The target is the abasic site processing protein from an unclassified Sulfurovum.

Target sequence: MCGRVALHDDKQFLEEVIKTIRTVERNLTLQPSYNIAPSQPIATLTSNKVYQYTRFGLIPHWAKDTKFQPINARAETLAQKPTFKTPFRSNRCIIPVNGFYEWKKEGDHKIPYWIYPTQSNYFALAGICDTWHDPSTDKDIISSAIITTTPNDMMKPIHDRMPVILEPKDWHLWLDADIHESEVLTPLLKPFSDKAMQAYEVSKFVNSPANNTAQCIEPRSNALF

Starting binder: DESDEAFENMTHDEQMAFLDAIEDVMDEYYEKLLSGETDMTLQEYLKKYHPEILDPEYMKKFR

This is the structural model for those sequences.
């Protein structure tokens, strides 16, 4: 389950976006965060090539209320699910992160891990978006969910799911709203290389979403006292 | 409102286990909503047809 992430530095991601996606409208100034949780704003590159904040937790455009919003969509089933099939067909997105957290179950304890890339300072997570009109405020809400897949060998000891992580060579195809075919898109939804990512234990400081400092990613060996 | 509070008090993993468990009911509702068979909100639909899902005691099974 991918529901806690960090984006405190988007420079390397944006440099790669310029190389691979020629025209991008930038509609955010990054508010650095080490601890982004569901319902909070999450930086998103949408299929209309706009880099903007979206709500983390997908609200389908046809929803009557916002109850039980999903934050993840399983790669194995999203093309058939009512909530996800339309966004997957034509409203895909990329969610840049410097890394993400997962809580490993060890008996009665849940141990937080920081998972991060080894060959850059970011992952480009595959996501889906939708735009919901809130009748109570007369405003549109753009929201997103992260696509998940089966874990690679590095993630297996930690959790039974991982986010789909896209390589730059696939970003243009992923963000092309005119490509609808599952047989073209589904091959992109496979687990990322276990050799291009690592993990270490962090303190439970990250457990509270209010804790939004670099202490969240300090290795546990430095946090022991 | 009580069901919203109970859900919000669950951990992230518990919420996703709950959502996985009710997935068939959610798919049923969304298909009916999109076809025009119902115009209920999700809360109204669950209260009428699946009230056990809104019970905080049911949600405790995923803790």
């Amino acid at each position: 389950m991918c529901g806690r992430v960090a984006l405190h530095d988007d420079k390397q991601f944006l440099e790669e976006v310029i190389k691979t996606i020629r025209t991008v409208e930038r509609n955010l100034t990054l508010q650095p965060s080490y601890n982004i949780a569901p319902s909070q704003p999450i930086a998103t590159l949408t299929s209309n090539k706009v880099y903007q904040y979206t709500r983390f937790g997908l609200i389908p455009h046809w929803a009557k209320d916002t109850k039980f919003q999903p934050i993840n969509a399983r790669a194995e089933t999203l093309a058939q699910k009512p909530t996800f099939k339309t966004p997957f067909r034509s409203n895909r997105c990329i969610i840049p992160v410097n890394g993400f957290y997962e809580w490993k179950k060890e008996g009665d304890h849940k141990i937080p891990y920081w998972i991060y890339p080894t060959q850059s300072n970011y992952f480009a997570l595959a996501g889906i978006c939708d735009t919901w009109h809130d009748p109570s405020t007369d405003k549109d809400i753009i929201s997103s969910a992260i696509i998940t897949t089966t874990p690679n060998d590095m993630m297996k000891p930690i959790h039974d799911r991982m986010p789909v992580i896209l390589e730059p060579k696939d970003w243009h195809l992923w963000l092309d709203a005119d490509i609808h075919e599952s047989e073209v898109l589904t091959p992109l939804l496979k687990p990322f290389s276990d050799k291009a990512m690592q993990a270490y234990e962090v303190s439970k400081f990250v457990n509270s979403p209010a804790n939004n400092t670099a202490q969240c990613i300090e290795p546990r060996s430095n946090a022991l006292f | 409102d009580e069901s919203d509070e109970a859900f919000e008090n669950m951990t992230h993993d518990e919420q996703m286990a709950f959502l996985d468990a009710i997935e068939d009911v959610m798919d049923e509702y969304y298909e009916k909503l999109l076809s025009g068979e119902t115009d209920m909100t999700l809360q109204e639909y669950l209260k009428k047809y699946h009230p056990e899902i809104l019970d905080p005691e049911y949600m405790k099974k995923f803790r």

All structures and binding outcomes here are computed, not measured.

## Mutant 1

Rate E14D+E31K+L42A+L46T: helps, hurts, or neutral?

Result: Predicted to be neutral, so the starting binder remains the working design. Binder Ala42 keeps the backbone hydrogen bond to target Asp65 but loses leucine's packing on Lys67, while binder Thr46 still meets target Phe68. The pose shifts, and new contacts, including a salt bridge from binder Asp1 to target Lys67, may offset the lost packing.

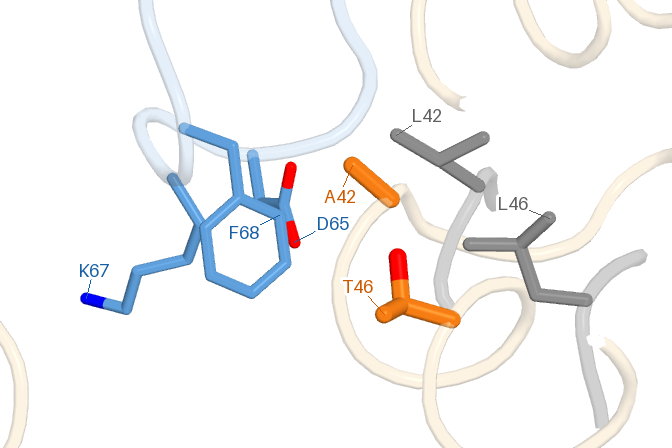
L42A and L46T beside target Asp65, Lys67 and Phe68, with old side chains gray, new ones orange and target residues blue. Here and below, any dashes link polar atoms that lie close in one sampled model; the text goes by what most predictions agree on, which may be fewer bonds.

## Mutant 2

Would S3Y+D20W hurt the binder's grip on the target?

Result: Yes, it is predicted to weaken binding. In the working design, binder Ser3 hydrogen-bonds to target Lys67 and binder Asp20 pairs with target Arg74. Bulky aromatics may suit these polar partners poorly, but the mutant yields no reliable pose to check.

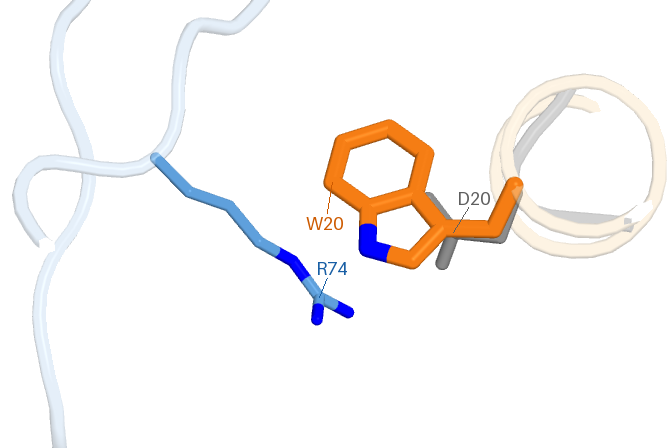
D20W near target Arg74.

## Mutant 3

If E23D+L33A+L34K+L42I were made, would the binder lose grip?

Result: Yes, its predicted grip loosens. Binder Leu33 and Leu34 both lie against target Trp62, so shrinking one and charging the other may uncover that ring. Shortening binder Glu23 could also strain its salt bridge to target Lys81. The mutant's placement is uncertain, and no single change can be blamed.

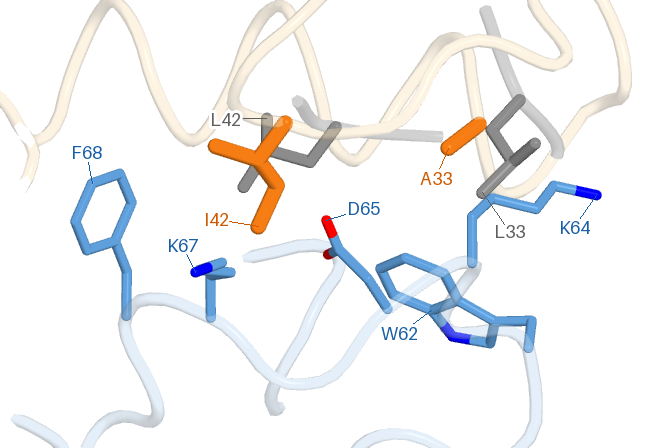
L42I and L33A with target Trp62, Lys64, Asp65, Lys67 and Phe68.

## Mutant 4

How does E14L+Y30N compare with the working design?

Result: It probably underperforms by a wide margin, with no dependable pose. Binder Glu14 only grazes target Lys110, whereas binder Tyr30 rests on target Trp62 and Pro82. Putting a small polar amide against those rings is the likelier cost.

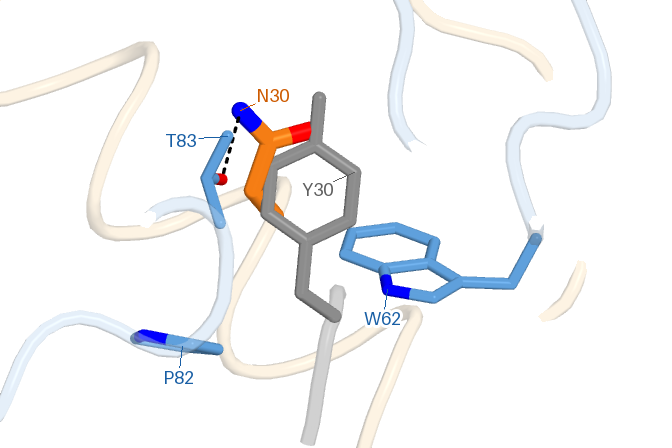
Y30N with target Trp62, Pro82 and Thr83.

## Mutant 5

Imagine the working design with D4Q+L42K+Q43W. How would its affinity compare?

Result: Lower predicted affinity. Binder Asp4, Leu42 and Gln43 all engage target Lys67, through a salt bridge, packing and a hydrogen bond respectively. Removing an acid and adding a positive charge plausibly makes this patch less welcoming to lysine, though the new arrangement is unresolved.

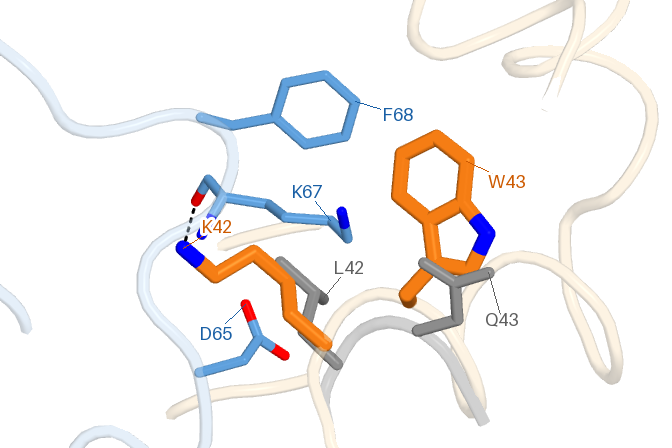
L42K and Q43W near target Asp65, Lys67 and Phe68.

## Mutant 6

Does D13G+F18P+L33I weaken or strengthen the association?

Result: The prediction is that it weakens it. Binder Phe18 packs against target Phe68 from the second helix, where proline would remove the ring and disrupt backbone hydrogen bonding. Gly13 ends the binder's like-charge encounter with target Glu102, but glycine also tends to destabilize helices. No trustworthy pose separates these effects.

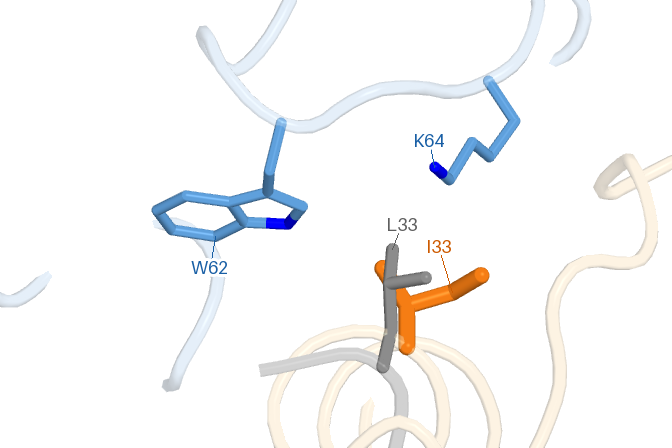
L33I beside target Trp62 and Lys64.

## Mutant 7

Rate M26L+D39P: helps, hurts, or neutral?

Result: Neutral in the prediction, and neither change is kept. Binder Met26 only brushes target Phe68, and leucine makes no lasting contact. Binder residue 39 skims target Lys64 as either aspartate or proline. Both positions seem to have little to lose in this pose.

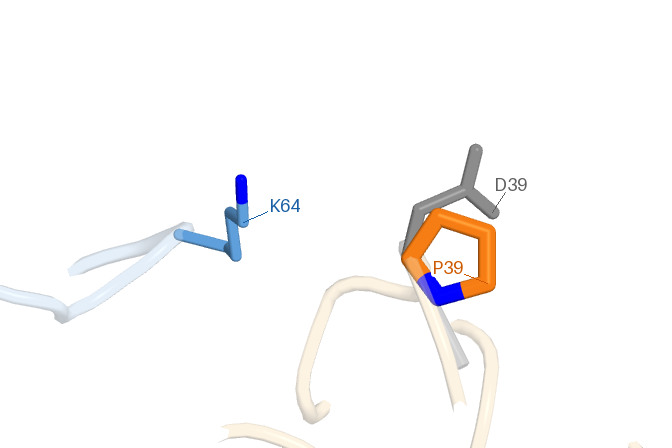
D39P near target Lys64.

## Mutant 8

Would H12Y+L19V+Y30F+T41I hurt the binder's grip?

Result: Yes, modelled binding weakens. Binder His12 sits against target Met1, Pro38 and Ile71, where tyrosine may be too large. Valine shortens binder Leu19's reach toward target Phe68, and binder positions 30 and 41 both lose hydroxyls. With no credible pose, the cause stays open.

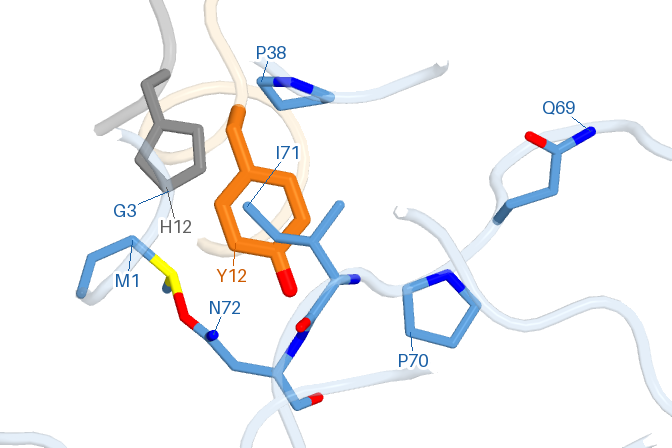
H12Y laid onto the earlier pose, with target Met1, Gly3, Pro38 and Gln69 through Asn72.

## Mutant 9

If D4S+F18V were made, would the binder lose grip?

Result: Yes, its grip is expected to loosen. Serine cannot reproduce binder Asp4's salt bridge to target Lys67, and valine offers target Phe68 less surface than binder Phe18 does. Either loss could matter, and the mutant cannot be placed reliably.

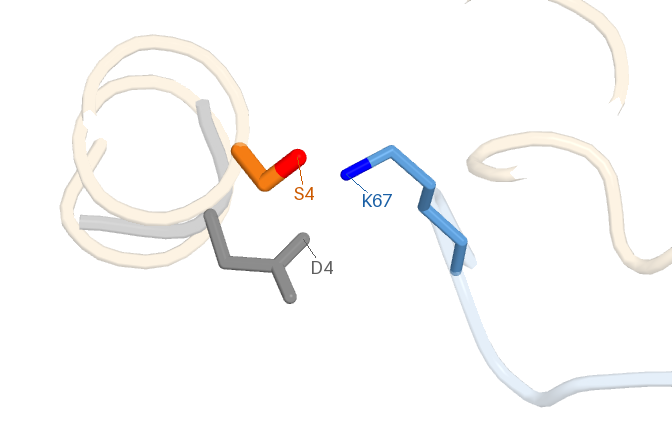
D4S laid onto the earlier pose, near target Lys67.

## Mutant 10

How does F7M+L46E compare with the working design?

Result: It probably falls far short, and its pose is uncertain. Binder Phe7 and Leu46 both contact target Phe68. Mutant 1 tolerates threonine at 46, so the trouble may be a charge beside that ring, the loss of the binder's own aromatic at 7, or both.

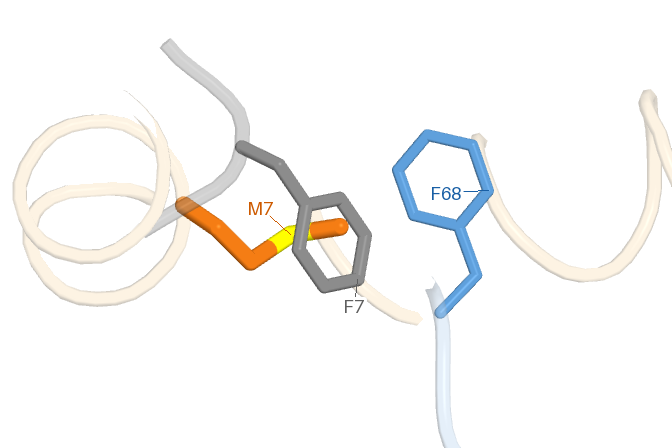
F7M laid onto the earlier pose, beside target Phe68.

## Mutant 11

Imagine the working design with M16L+D39E+L42M. How would its affinity compare?

Result: Higher predicted affinity, and this becomes the working design. Binder Leu16 still touches target Met1, Glu39 still grazes target Lys64, and Met42 retains the contacts with target Asp65 and Lys67. Elsewhere, binder Tyr30 gains target Thr83 while binder Gln43 stops packing on target Lys67. These small differences do not clearly explain the gain.

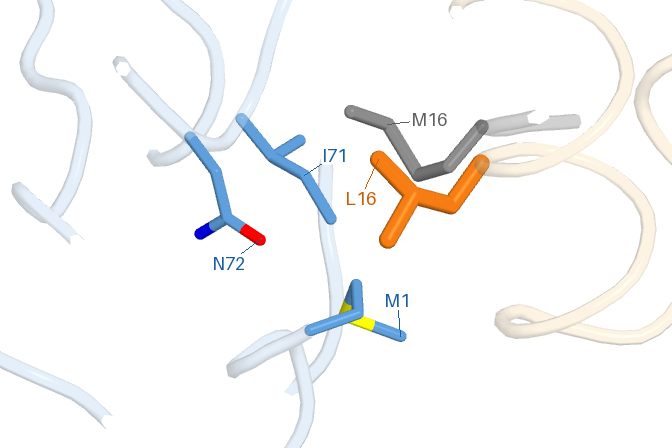
M16L with target Met1, Ile71 and Asn72.

## Mutant 12

Does D4E+F18Q+M26F+E39D weaken or strengthen the association?

Result: It weakens it sharply in the prediction, leaving no convincing pose. The acids keep their charges, but the binder's surface facing target Phe68 changes: position 18 turns polar and 26 grows bulkier. All three replacements of binder Phe18 occur in weaker mutants, which suggests its ring matters without isolating it.

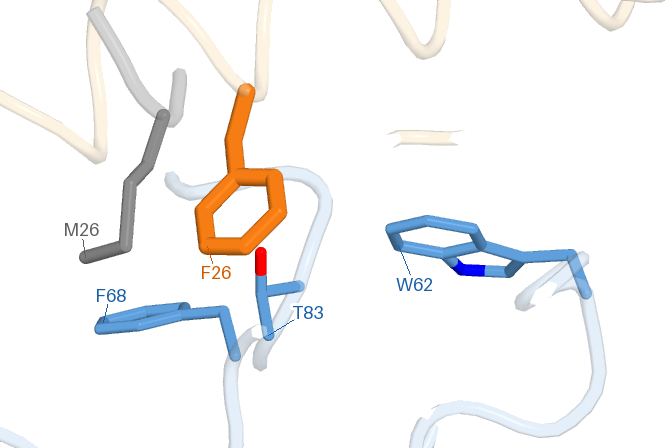
M26F with target Trp62, Phe68 and Thr83.

## Mutant 13

Rate E23W+Y30W+L33I+T41H: helps, hurts, or neutral?

Result: Predicted to hurt badly. Tryptophan eliminates binder Glu23's salt bridge to target Lys81. Larger side chains may also crowd binder position 30, against target Trp62, Pro82 and Thr83, and position 41, against target Lys64 and Asp65. The pose is too uncertain to confirm this.

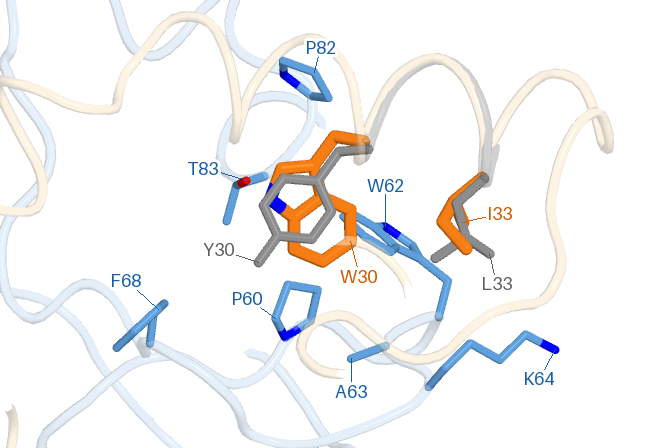
Y30W and L33I laid onto the earlier pose, with target Pro60, Trp62, Ala63, Lys64, Phe68, Pro82 and Thr83.

## Mutant 14

Would Y30V+M40K hurt the binder's grip?

Result: No, predicted binding improves, and both changes enter the working design. Binder Val30 keeps target Trp62 and Pro82 while giving up Thr83, so a compact nonpolar side chain appears sufficient here. Binder Lys40, like the methionine before it, hardly reaches target Lys64. The contacts leave the improvement unexplained.

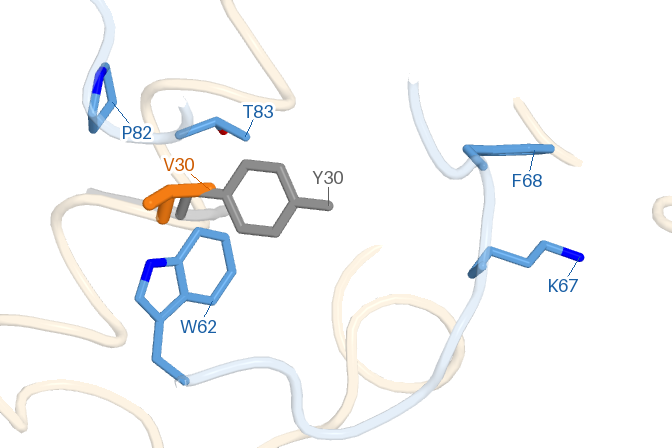
Y30V with target Trp62, Lys67, Phe68, Pro82 and Thr83.

## Mutant 15

If D27L+V30Y+L33A+Q43D were made, would the binder lose grip?

Result: No, its predicted grip tightens, making this the working design. Binder position 27 trades a salt bridge with target Lys81 for leucine packing against Pro70, Thr83 and Phe84. The restored binder Tyr30 now contacts target Pro60, Trp62, Ala63, Pro70 and Thr83, with a backbone hydrogen bond to Trp62 and another bond to the backbone of Phe68.

Binder Ala33 largely withdraws from target Trp62, perhaps making room, although the same change appears in the weaker mutant 3. Binder Asp43 adds a salt bridge to target Lys67, and binder Glu23 switches from target Lys81 to Arg74, which binder Asp20 releases. The credit belongs to the combination.

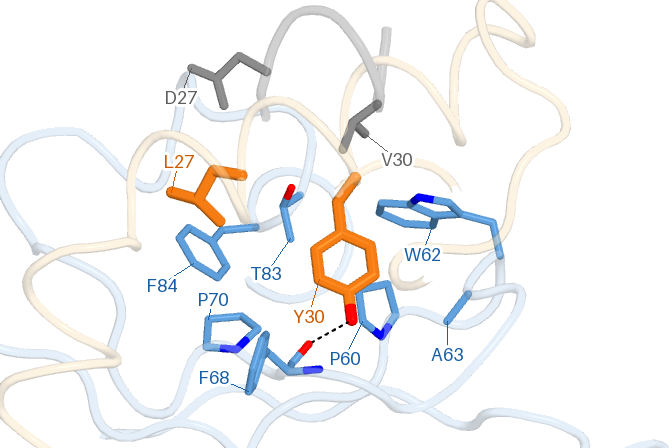
V30Y and D27L with target Pro60, Trp62, Ala63, Phe68, Pro70, Thr83 and Phe84.

## Mutant 16

How does H12Q+M26E+Y30L+M42L compare with the working design?

Result: It probably does much worse, and no firm pose emerges. Leucine cannot supply binder Tyr30's ring or hydroxyl, and Glu26 puts a charge where binder methionine now meets target Phe68, Gln69 and Pro70. Binder His12's hydrogen bond to target Arg4 and Met42's packing on target Lys67 and Phe68 are also at risk.

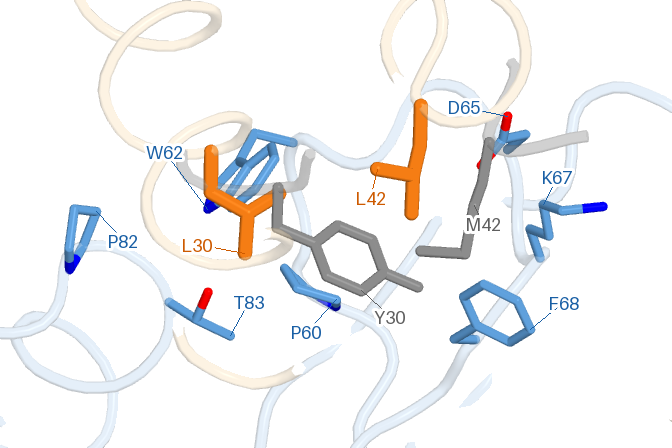
Y30L and M42L with target Pro60, Trp62, Asp65, Lys67, Phe68, Pro82 and Thr83.

## Mutant 17

Imagine the working design with L27V+E39D+T41D. How would its affinity compare?

Result: Much lower predicted affinity. Valine may be too short to fill binder Leu27's place among target Pro70, Thr83 and Phe84. Replacing binder Thr41 with aspartate could also bring repulsion from target Asp65. Both ideas are tentative without a reliable pose.

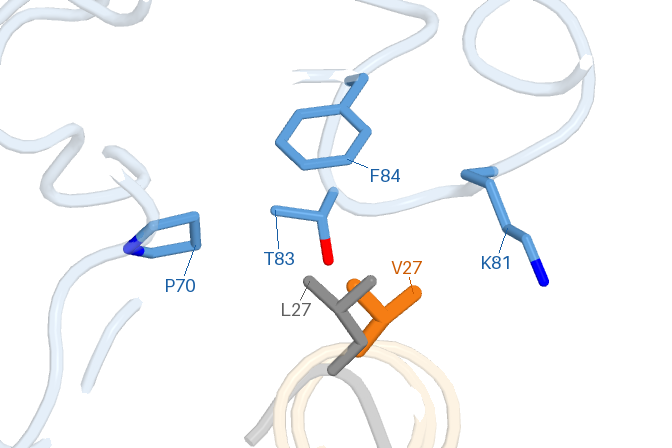
L27V with target Pro70, Lys81, Thr83 and Phe84.

## Mutant 18

Does T38A+E39Q weaken or strengthen the association?

Result: It is predicted to weaken it greatly. Both binder loop residues lose their faint contact with target Lys64. Binder Thr41 also leaves that lysine, and binder Tyr30 stops packing on target Trp62, though binder Phe62 gains a backbone hydrogen bond to target Lys110. The loop may help position its neighbours despite touching little itself.

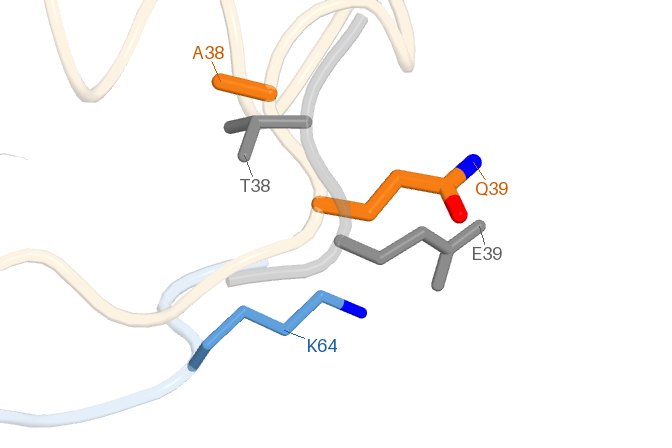
E39Q and T38A near target Lys64.

## What this target wants

Mutant 15 is the best design overall, predicted to bind far better than the start, with a confidently modelled interface. It carries M16L+D27L+L33A+D39E+M40K+L42M+Q43D.

Final binder: DESDEAFENMTHDEQLAFLDAIEDVMLEYYEKALSGETEKTMDEYLKKYHPEILDPEYMKKFR

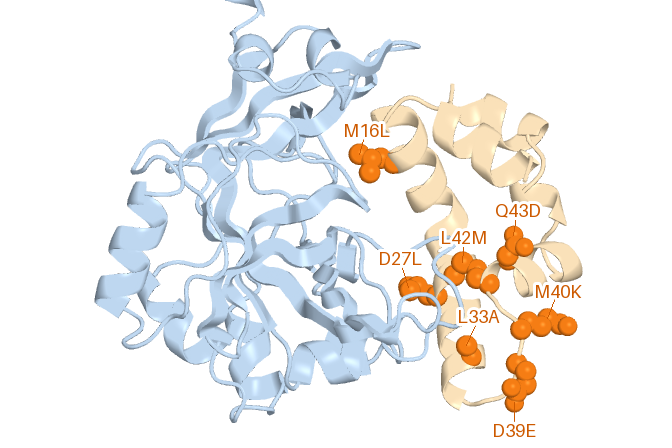
The final complex, with the target pale blue, the binder pale orange and side chains that differ from the start as orange spheres.

The predictions favor a nonpolar surround for target Phe68, supplied by binder Phe7, Phe18, Leu19, Ile22, Met26, Met42 and Leu46. Target Lys67 is best met by acids and polar groups: binder Asp1, Ser3, Asp4 and Asp43. The binder backbone at 42 and 43 bonds to target Asp65.

Around target Trp62, Pro70 and Phe84, the favored set is binder Leu27, Tyr30 and Leu34 alongside a small Ala33, although valine serves at 30 in an earlier setting. Binder His12 and Leu16 cover the target's N-terminal residues and Pro38, while binder Glu23 supplies an acid for target Arg74.

The predictions argue against new charges beside target Phe68, removing acids near target Lys67, losing binder Phe18, and disturbing binder Thr38 or Thr41 in the loop. Because every mutant combines changes, these preferences for individual positions remain inferences.